Designing a minibinder against an OsmC-like protein

How do you bind a surface where oily side chains sit right beside charged ones? That is the problem at this site on an OsmC-like protein from Actinomycetota. Leucines and a phenylalanine offer nonpolar surface to cover, but among them lie arginines, a histidine and a glutamate, which need water or a polar partner.

Here is the target sequence: MYQVRARSIGGGRAEVAAGTETIAFDASWASEPSGLPGPAELLASAFAACLLKNLERSGQLLPFRYDHAEVDVAARRQDAPPKFVEITWELRLVTDEPQHRVELLDRNLRQFGTVYNTLSAACTIEGRILTTPTSATS

And here is our starting binder, 80 residues long: MTAEELRAFIFKVFDMIMAKLDELYNMGIPRKQKIAEEFYDIVGAIAYNYGQADPDDEAEHDKIRDESLALLEEAKRELQ

The two are predicted to dock like this:
């Protein structure tokens, strides 16, 4: 069971207690951006976290060695009805793992991600892994 | 087996399985490469189940151990 508690703190701002941390977020409506992440960025962040957490699992267990990982996630919405219709992701790895191991990782991330599988029932998800050899980074 | 025993077992046996699968893949034979890819996917499934396993459910741990050993034996057979 995963549980969080969120509360308004005034001025269109809110916070949520999750695990041992508190995350500030934008709970305002139709006003100027607060600079805090809103629900869309929190959703995209949950998806990014899913990818990186499952990458860490693969790193330890398969194993899969990488020196650095970054992921970009974008979520596109439609107006009527208001919902997300597409999530795109790009995972960039600095790694010397051979291509067939990268292809294994790709299948693992798509198949064994709880957040990934949940969102794929509601929207199109497309993405890719890009690799750079460790010798090409300085 | 306990969660701690399974952890030690799983990291050891996965190294053995993955080494065998890499050897099989690197033979360069298309049929063997397809088998290696199928077995890699099974390793991924077992790794996921291990990560989700209840630390107090020793029967679940035993199943994961048994699946891992069965896969290692299949991988050895494909190399012979």
């Amino acid at each position: 069971m995963y549980q969080v508690r969120a509360r308004s703190i005034g001025g269109g701002r809110a916070e949520v207690a999750a695990g041992t941390e508190t995350i500030a977020f934008d709970a305002s409506w139709a006003s100027e951006p607060s600079g805090l992440p809103g629900p869309a960025e929190l959703l995209a962040s949950a998806f990014a976290a899913c990818l990186l957490k499952n990458l860490e699992r693969s790193g330890q267990l398969l194993p899969f060695r990488y020196d650095h990982a970054e992921v970009d996630v974008a979520a596109r919405r439609q107006d009527a009805p208001p919902k997300f219709v597409e999530i795109t992701w790009e995972l960039r790895l600095v790694t010397d793992e051979p291509q067939h191991r990268v292809e294994l990782l790709d299948r693992n991330l798509r198949q064994f991600g709880t957040v990934y599988n949940t969102l794929s029932a509601a929207c199109t998800i497309e993405g890719r892994i890009l690799t750079t050899p460790t010798s090409a980074t300085s | 087996m306990t969660a701690e025993e399974l952890r030690a077992f799983i990291f050891k046996v996965f190294d053995m399985i993955m080494a065998k699968l890499d050897e099989l893949y690197n033979m360069g034979i298309p049929r063997k490469q397809k088998i290696a890819e199928e077995f890699y996917d099974i390793v991924g499934a077992i790794a996921y189940n291990y990560g989700q396993a209840d630390p107090d459910d020793e029967a679940e741990h035993d199943k994961i151990r048994d699946e891992s050993l069965a896969l290692l034996e299949e991988a050895k057979r494909e190399l012979q």

All the structures and outcomes you will see are computed, from comparisons of predicted interfaces, and none is measured. Each trial starts from the best design so far, and its mutations carry forward only if the prediction improves.

1. We begin with two mutations in the binder: Y to N at position 25, in helix 1, and G to S at position 51, in helix 2. Y25 rests against target H100, while G51 has no lasting contact. Against the starting design, the pair likely wins on binding, and both carry forward. N25 only grazes H100, but S51 meets target R57. Elsewhere, binder E37 gains a salt bridge to target R107, and binder A45 eases off target F112. This trial alone cannot tell us which mutation deserves the credit.

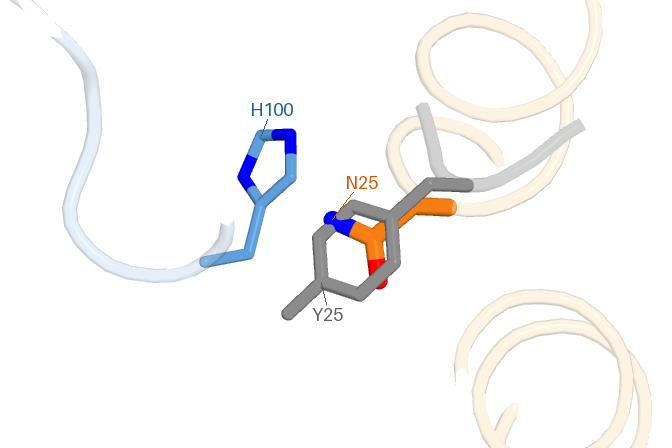
Y to N at position 25 beside target H100, with the old side chain in gray, the new one in orange and the target's residue in blue. Here and below, any dashes link polar atoms that lie close in one sampled model; a bond that most other predictions lack is treated as absent in the text.

2. Next comes A to F at position 45, in helix 2, where the alanine just brushes target F112. The predicted effect is neutral for binding, so alanine stays. The new ring lies against target Q111 and F112, while binder D41 loses its packing against target R107. Perhaps gain and loss cancel.

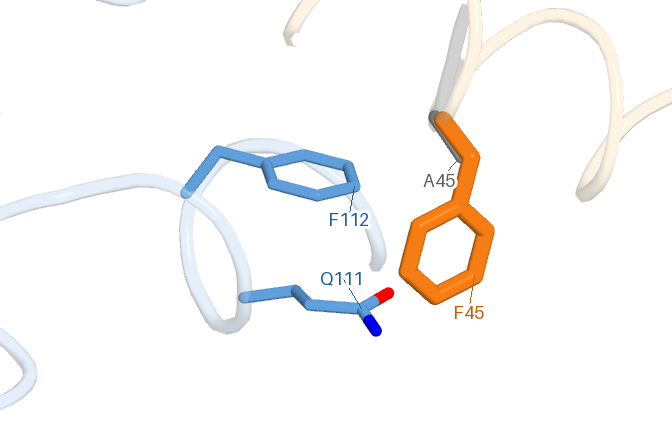
A to F at position 45, with target Q111 and F112.

3. Now take D to Y at position 41, in helix 2. The aspartate lies against target R107 and forms a salt bridge with it. Owing to this mutation, the complex is predicted to weaken greatly, and aspartate stays. The modelled placement is too uncertain to give us new contacts. Plausibly, a bulky neutral ring cannot replace a negative charge beside that arginine.

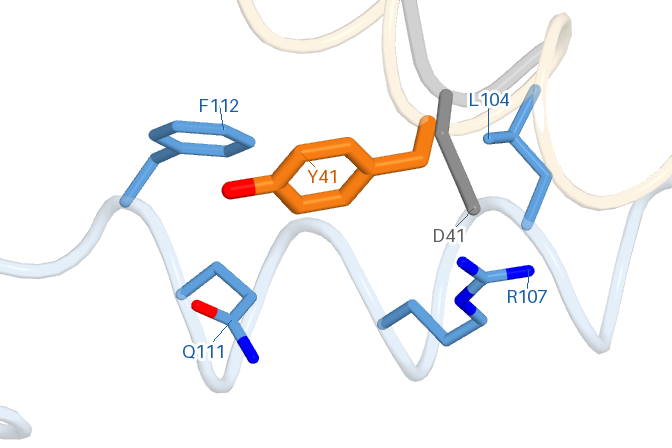
D to Y at position 41, with target L104, R107, Q111 and F112.

4. N to Y at position 25 restores the original residue, where asparagine hardly reaches target H100. The prediction is an improvement on the best design so far, and tyrosine carries forward. Its ring settles against H100 again, probably offering more surface than the small amide. Only S51 now differs from the start, so we can credit the first trial's gain to the serine.

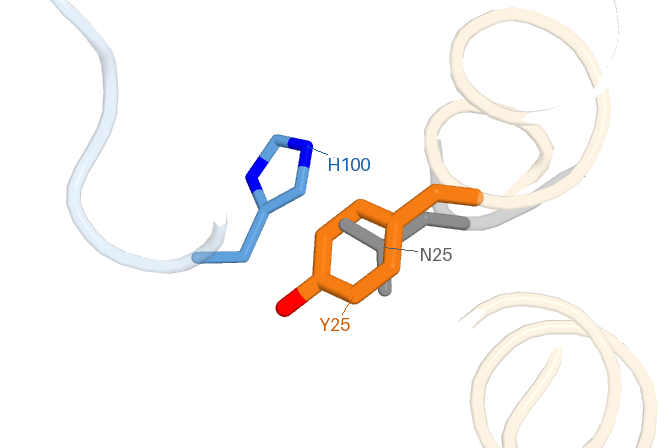
N to Y at position 25, with target H100.

5. Y to F at position 25 removes the hydroxyl from the ring that rests on target H100. Against the best design so far, it likely ties on binding, and tyrosine stays. Phenylalanine keeps the same contact, which suggests that the ring does the work here.

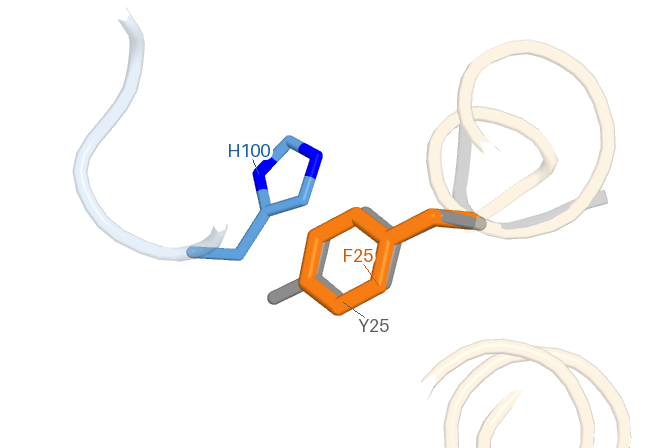
Y to F at position 25, with target H100.

6. Consider D to P at position 15, in helix 1, where aspartate skims P63 in a target loop. The computed effect is favorable for binding, and proline carries forward. It nestles against P63, although binder D41 loses its packing against target R107. Proline often disrupts helices, but here its nonpolar ring may suit the target's proline better than a charged group does.

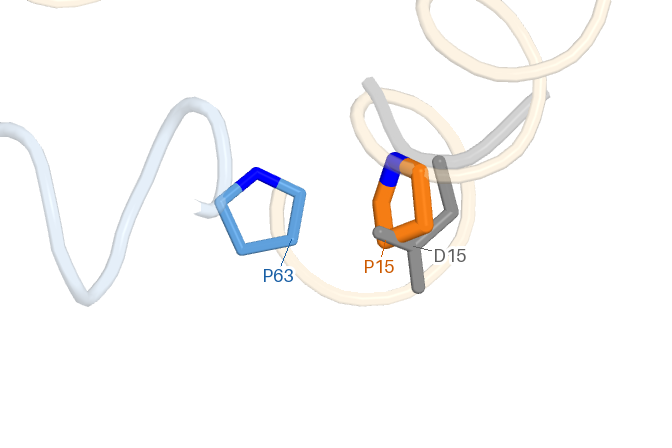
D to P at position 15, with target P63.

7. We turn to A to M at position 47, in helix 2, where the alanine's methyl group sits against target L61. With this mutation, the modelled complex weakens sharply, so alanine stays. Methionine touches target R57, S58, L61 and L62, but binder Y48 loses its contact with R57. The longer chain probably crowds a close fit, so touching more of the target need not help.

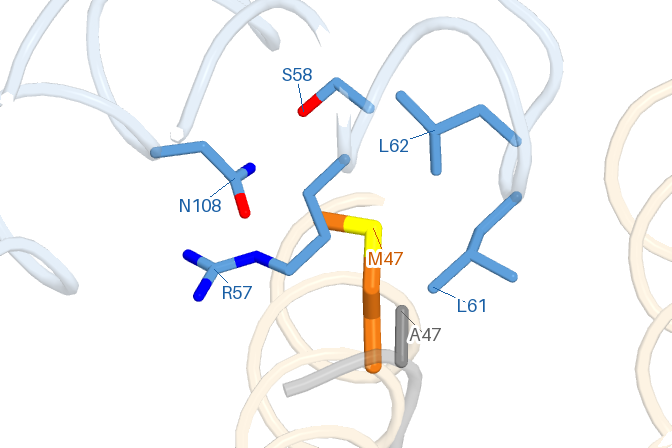
A to M at position 47, with target R57, S58, L61, L62 and N108.

8. This trial pairs M to I at position 18, in helix 1, with Y to M at position 40, in helix 2. M18 touches target L62 and R101. Y40 lies against target H100 and L104 and hydrogen-bonds to the histidine. Predicted binding is a regression from the best design so far, and neither mutation is kept. I18 retains only R101, while M40 keeps the packing without the hydrogen bond. Binder D41 regains its packing on target R107, binder E37 loses its salt bridge there, and the backbone of binder G44 hydrogen-bonds to target N108. On this evidence, either mutation could be responsible.

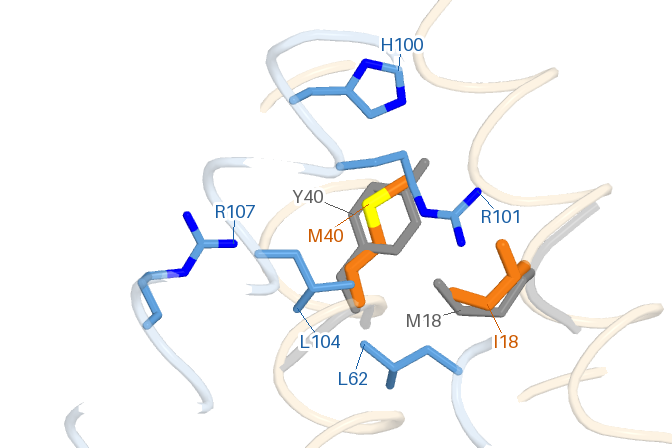
Y to M at position 40 and M to I at position 18, with target L62, H100, R101, L104 and R107.

9. Next is N to Y at position 26, in helix 1, where asparagine makes only glancing contact with target H100. Against the best design so far, this likely ties on binding, so asparagine stays. The tyrosine does lean on H100, and the contacts do not explain why that brings no benefit.

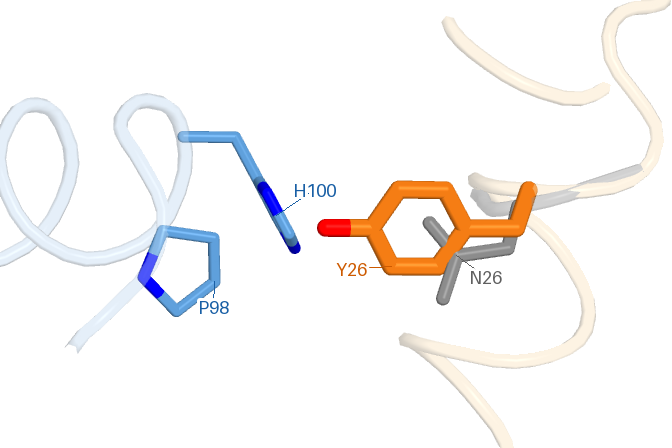
N to Y at position 26, with target P98 and H100.

10. Here we have M to V at position 18 together with A to E at position 45. M18 spans target L62 and R101, and A45 brushes target F112. The expected effect is strongly unfavorable for binding, and both are dropped. V18 keeps L62 but loses R101, E45 lies against F112, and the salt bridge from binder E37 to target R107 disappears. Valine may be too short, though the pairing leaves the cause open.

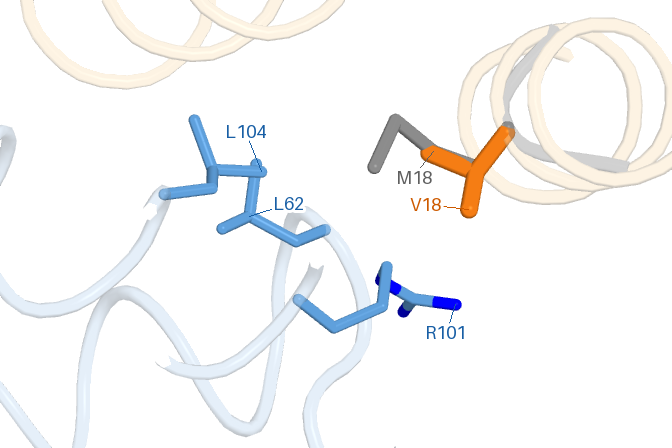
M to V at position 18, with target L62, R101 and L104.

11. M to D at position 18 puts a charge where methionine touches target L62 and R101. As a result, the complex is predicted to weaken greatly, and methionine stays. D18 forms a salt bridge with R101 and touches target L62 and P63. Meanwhile, binder P15 leaves P63, binder Y40 loses its hydrogen bond to target H100, and binder E37 moves away from the like charge of target E103. Taking a carboxylate out of water beside nonpolar residues probably costs more than the salt bridge repays.

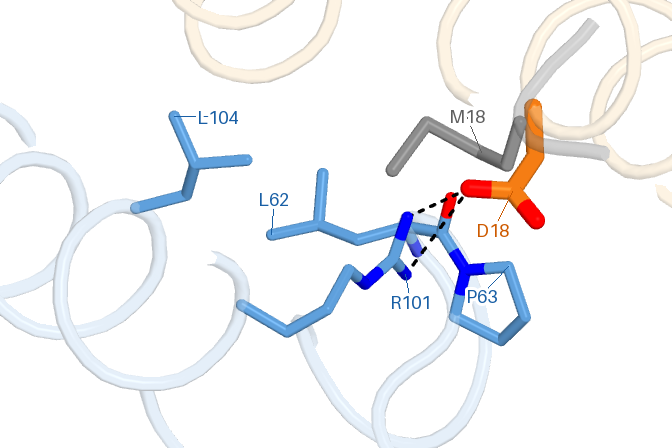
M to D at position 18, with target L62, P63, R101 and L104.

12. Now helix 2 receives E to W at position 37 and Y to W at position 50. E37 forms a salt bridge with target R107 while sitting near negatively charged target E103, and Y50 rests on target L61. The prediction is a large regression from the best design so far, so neither is kept. W37 spreads over target H100, E103, L104 and R107, and W50 remains on L61. But binder P15, A47 and Y48 lose their contacts with target P63, L61 and R57, respectively. One or both bulky rings may shift the binder out of position.

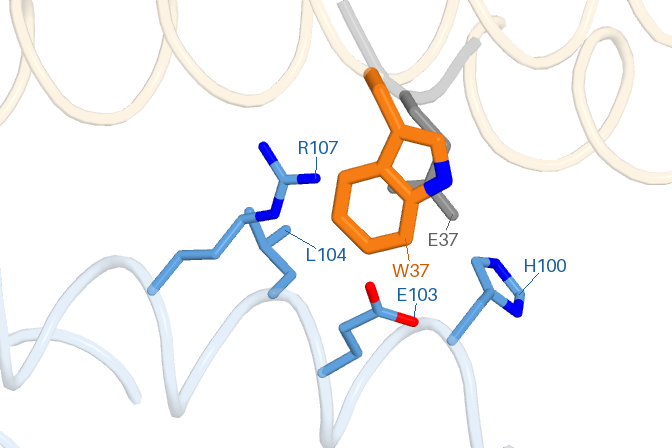
E to W at position 37, with target H100, E103, L104 and R107.

13. S to Q at position 51 lengthens a side chain that sits against target R57. Against the best design so far, it likely loses on binding, and serine stays. Glutamine keeps the contact and adds a hydrogen bond to R57, but binder Y48 parts from that arginine. Serine may be large enough to reach where glycine cannot, yet small enough to leave room for Y48.

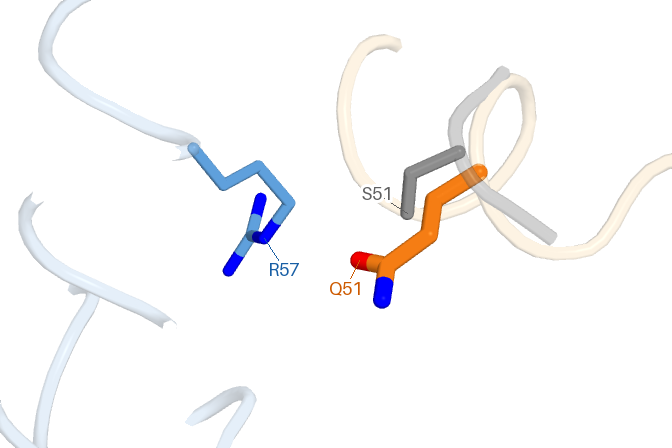
S to Q at position 51, with target R57.

14. Now we see Y to M at position 40 on its own. Recall that the tyrosine touches target H100 and L104 and hydrogen-bonds to H100. The computed effect is favorable for binding, and methionine carries forward. It touches both residues without the hydrogen bond. Binder D41 regains its packing on target R107, while binder E37 loses its salt bridge there and binder M18 leaves target L62. A flexible nonpolar chain may simply fit better, and the result points to I18 as the liability in trial 8.

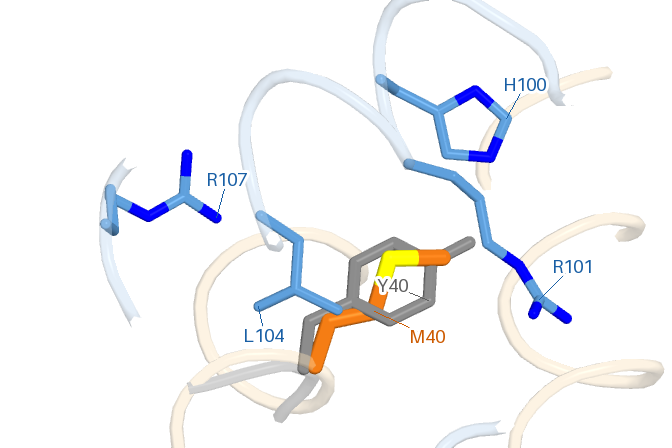
Y to M at position 40, with target H100, R101, L104 and R107.

15. Take A to M at position 19, in helix 1, where alanine scarcely reaches target R101. With this mutation, the modelled complex holds about as before, and alanine stays. Methionine also only grazes R101, so this position probably lies at the margin of the interface.

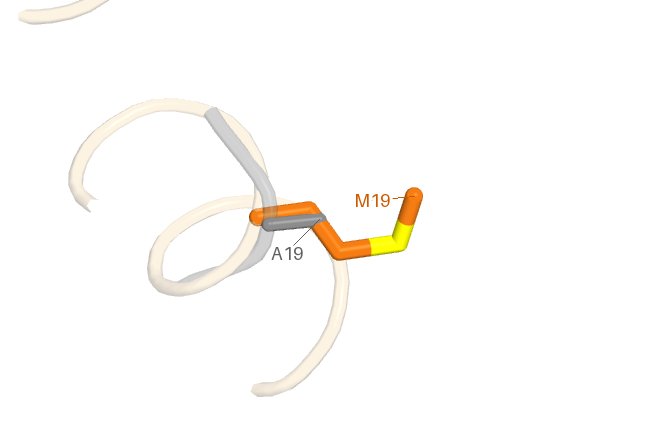
A to M at position 19, with no target residue near enough to draw.

16. A to E at position 45 now comes alone, replacing the alanine that brushes target F112. Predicted binding shows essentially no change from the best design so far, so alanine stays. Glutamate makes equally faint contact. Since phenylalanine also tied, this position appears tolerant of very different side chains.

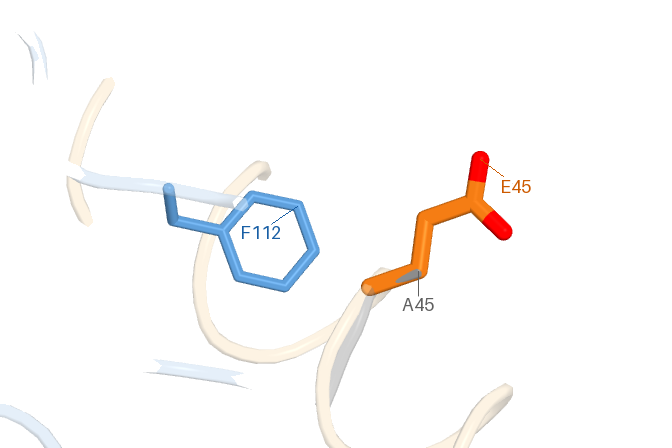
A to E at position 45, with target F112.

17. V to I at position 43, in helix 2, adds a carbon to a side chain that skims target L62. Against the best design so far, it likely ties on binding, and valine stays. Isoleucine still only skims L62, so the extra carbon apparently finds little to cover.

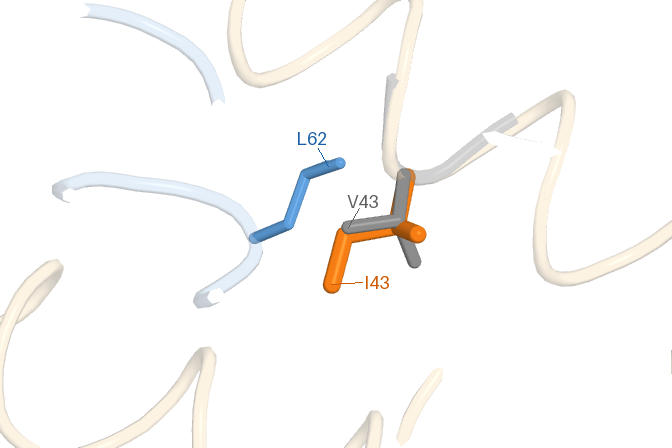
V to I at position 43, with target L62.

18. M to V at position 18 comes by itself, replacing a methionine that now rests against target R101. The predicted effect is strongly unfavorable for binding, and methionine stays. Valine still touches R101, but binder Y48 loses target R57. This suggests that valine also drove the loss in trial 10. Both valine and isoleucine branch near the backbone, and may lack the reach and flexibility that methionine offers here.

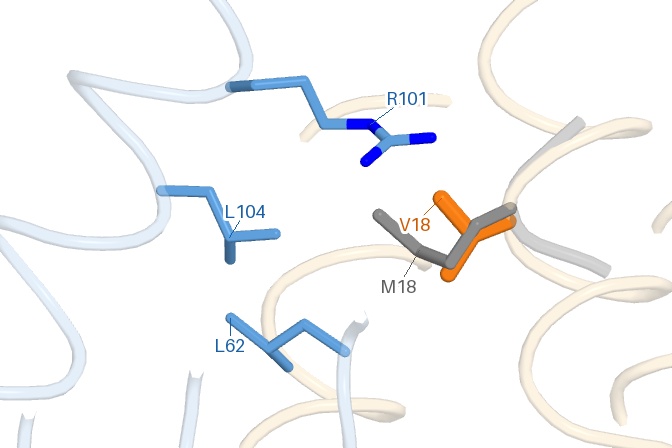
M to V at position 18, with target L62, R101 and L104.

The best design overall comes from trial 14, and it is predicted to bind far better than the start, with an interface modelled at high confidence. It carries D to P at position 15, Y to M at position 40 and G to S at position 51.

Here is its sequence: MTAEELRAFIFKVFPMIMAKLDELYNMGIPRKQKIAEEFMDIVGAIAYNYSQADPDDEAEHDKIRDESLALLEEAKRELQ

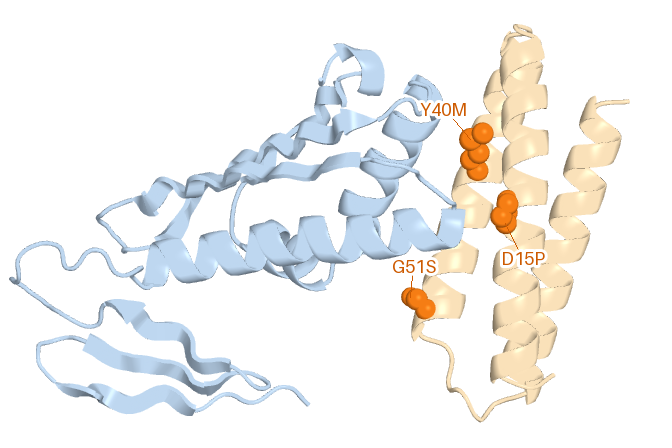
The whole final complex, with the target in pale blue, the binder in pale orange and the side chains that differ from the start as orange spheres.

So what does this target want from a binder? The predictions favor nonpolar cover for target L61, supplied by binder F11, F14, A47 and Y50, with position 47 kept small. They favor proline at binder position 15 against target P63, and an aromatic ring at 25 against target H100. Flexible methionines do best at binder positions 18, along target R101, and 40, against target H100 and L104.

Around the target's arginines, the predictions favor aspartate at binder position 41, paired with R107, and a small serine at 51, beside R57. Binder D22 pairs with target R101 and hydrogen-bonds to H100, while binder Y48 lies against target R57 and F112. Like F11 and F14, these two are never mutated, so their roles rest on the modelled structure, although every trial that breaks the contact between Y48 and R57 fares worse.

The predictions argue against short or branched replacements at binder position 18, tyrosine in place of the charge at 41, longer chains at 47 and 51, and tryptophans at 37 and 50 together. They show no benefit from the larger side chains tried at 19, 26, 43 and 45. Above all, they favor side chains that fit with their neighbors, since an added hydrogen bond or salt bridge can come at the expense of contacts elsewhere.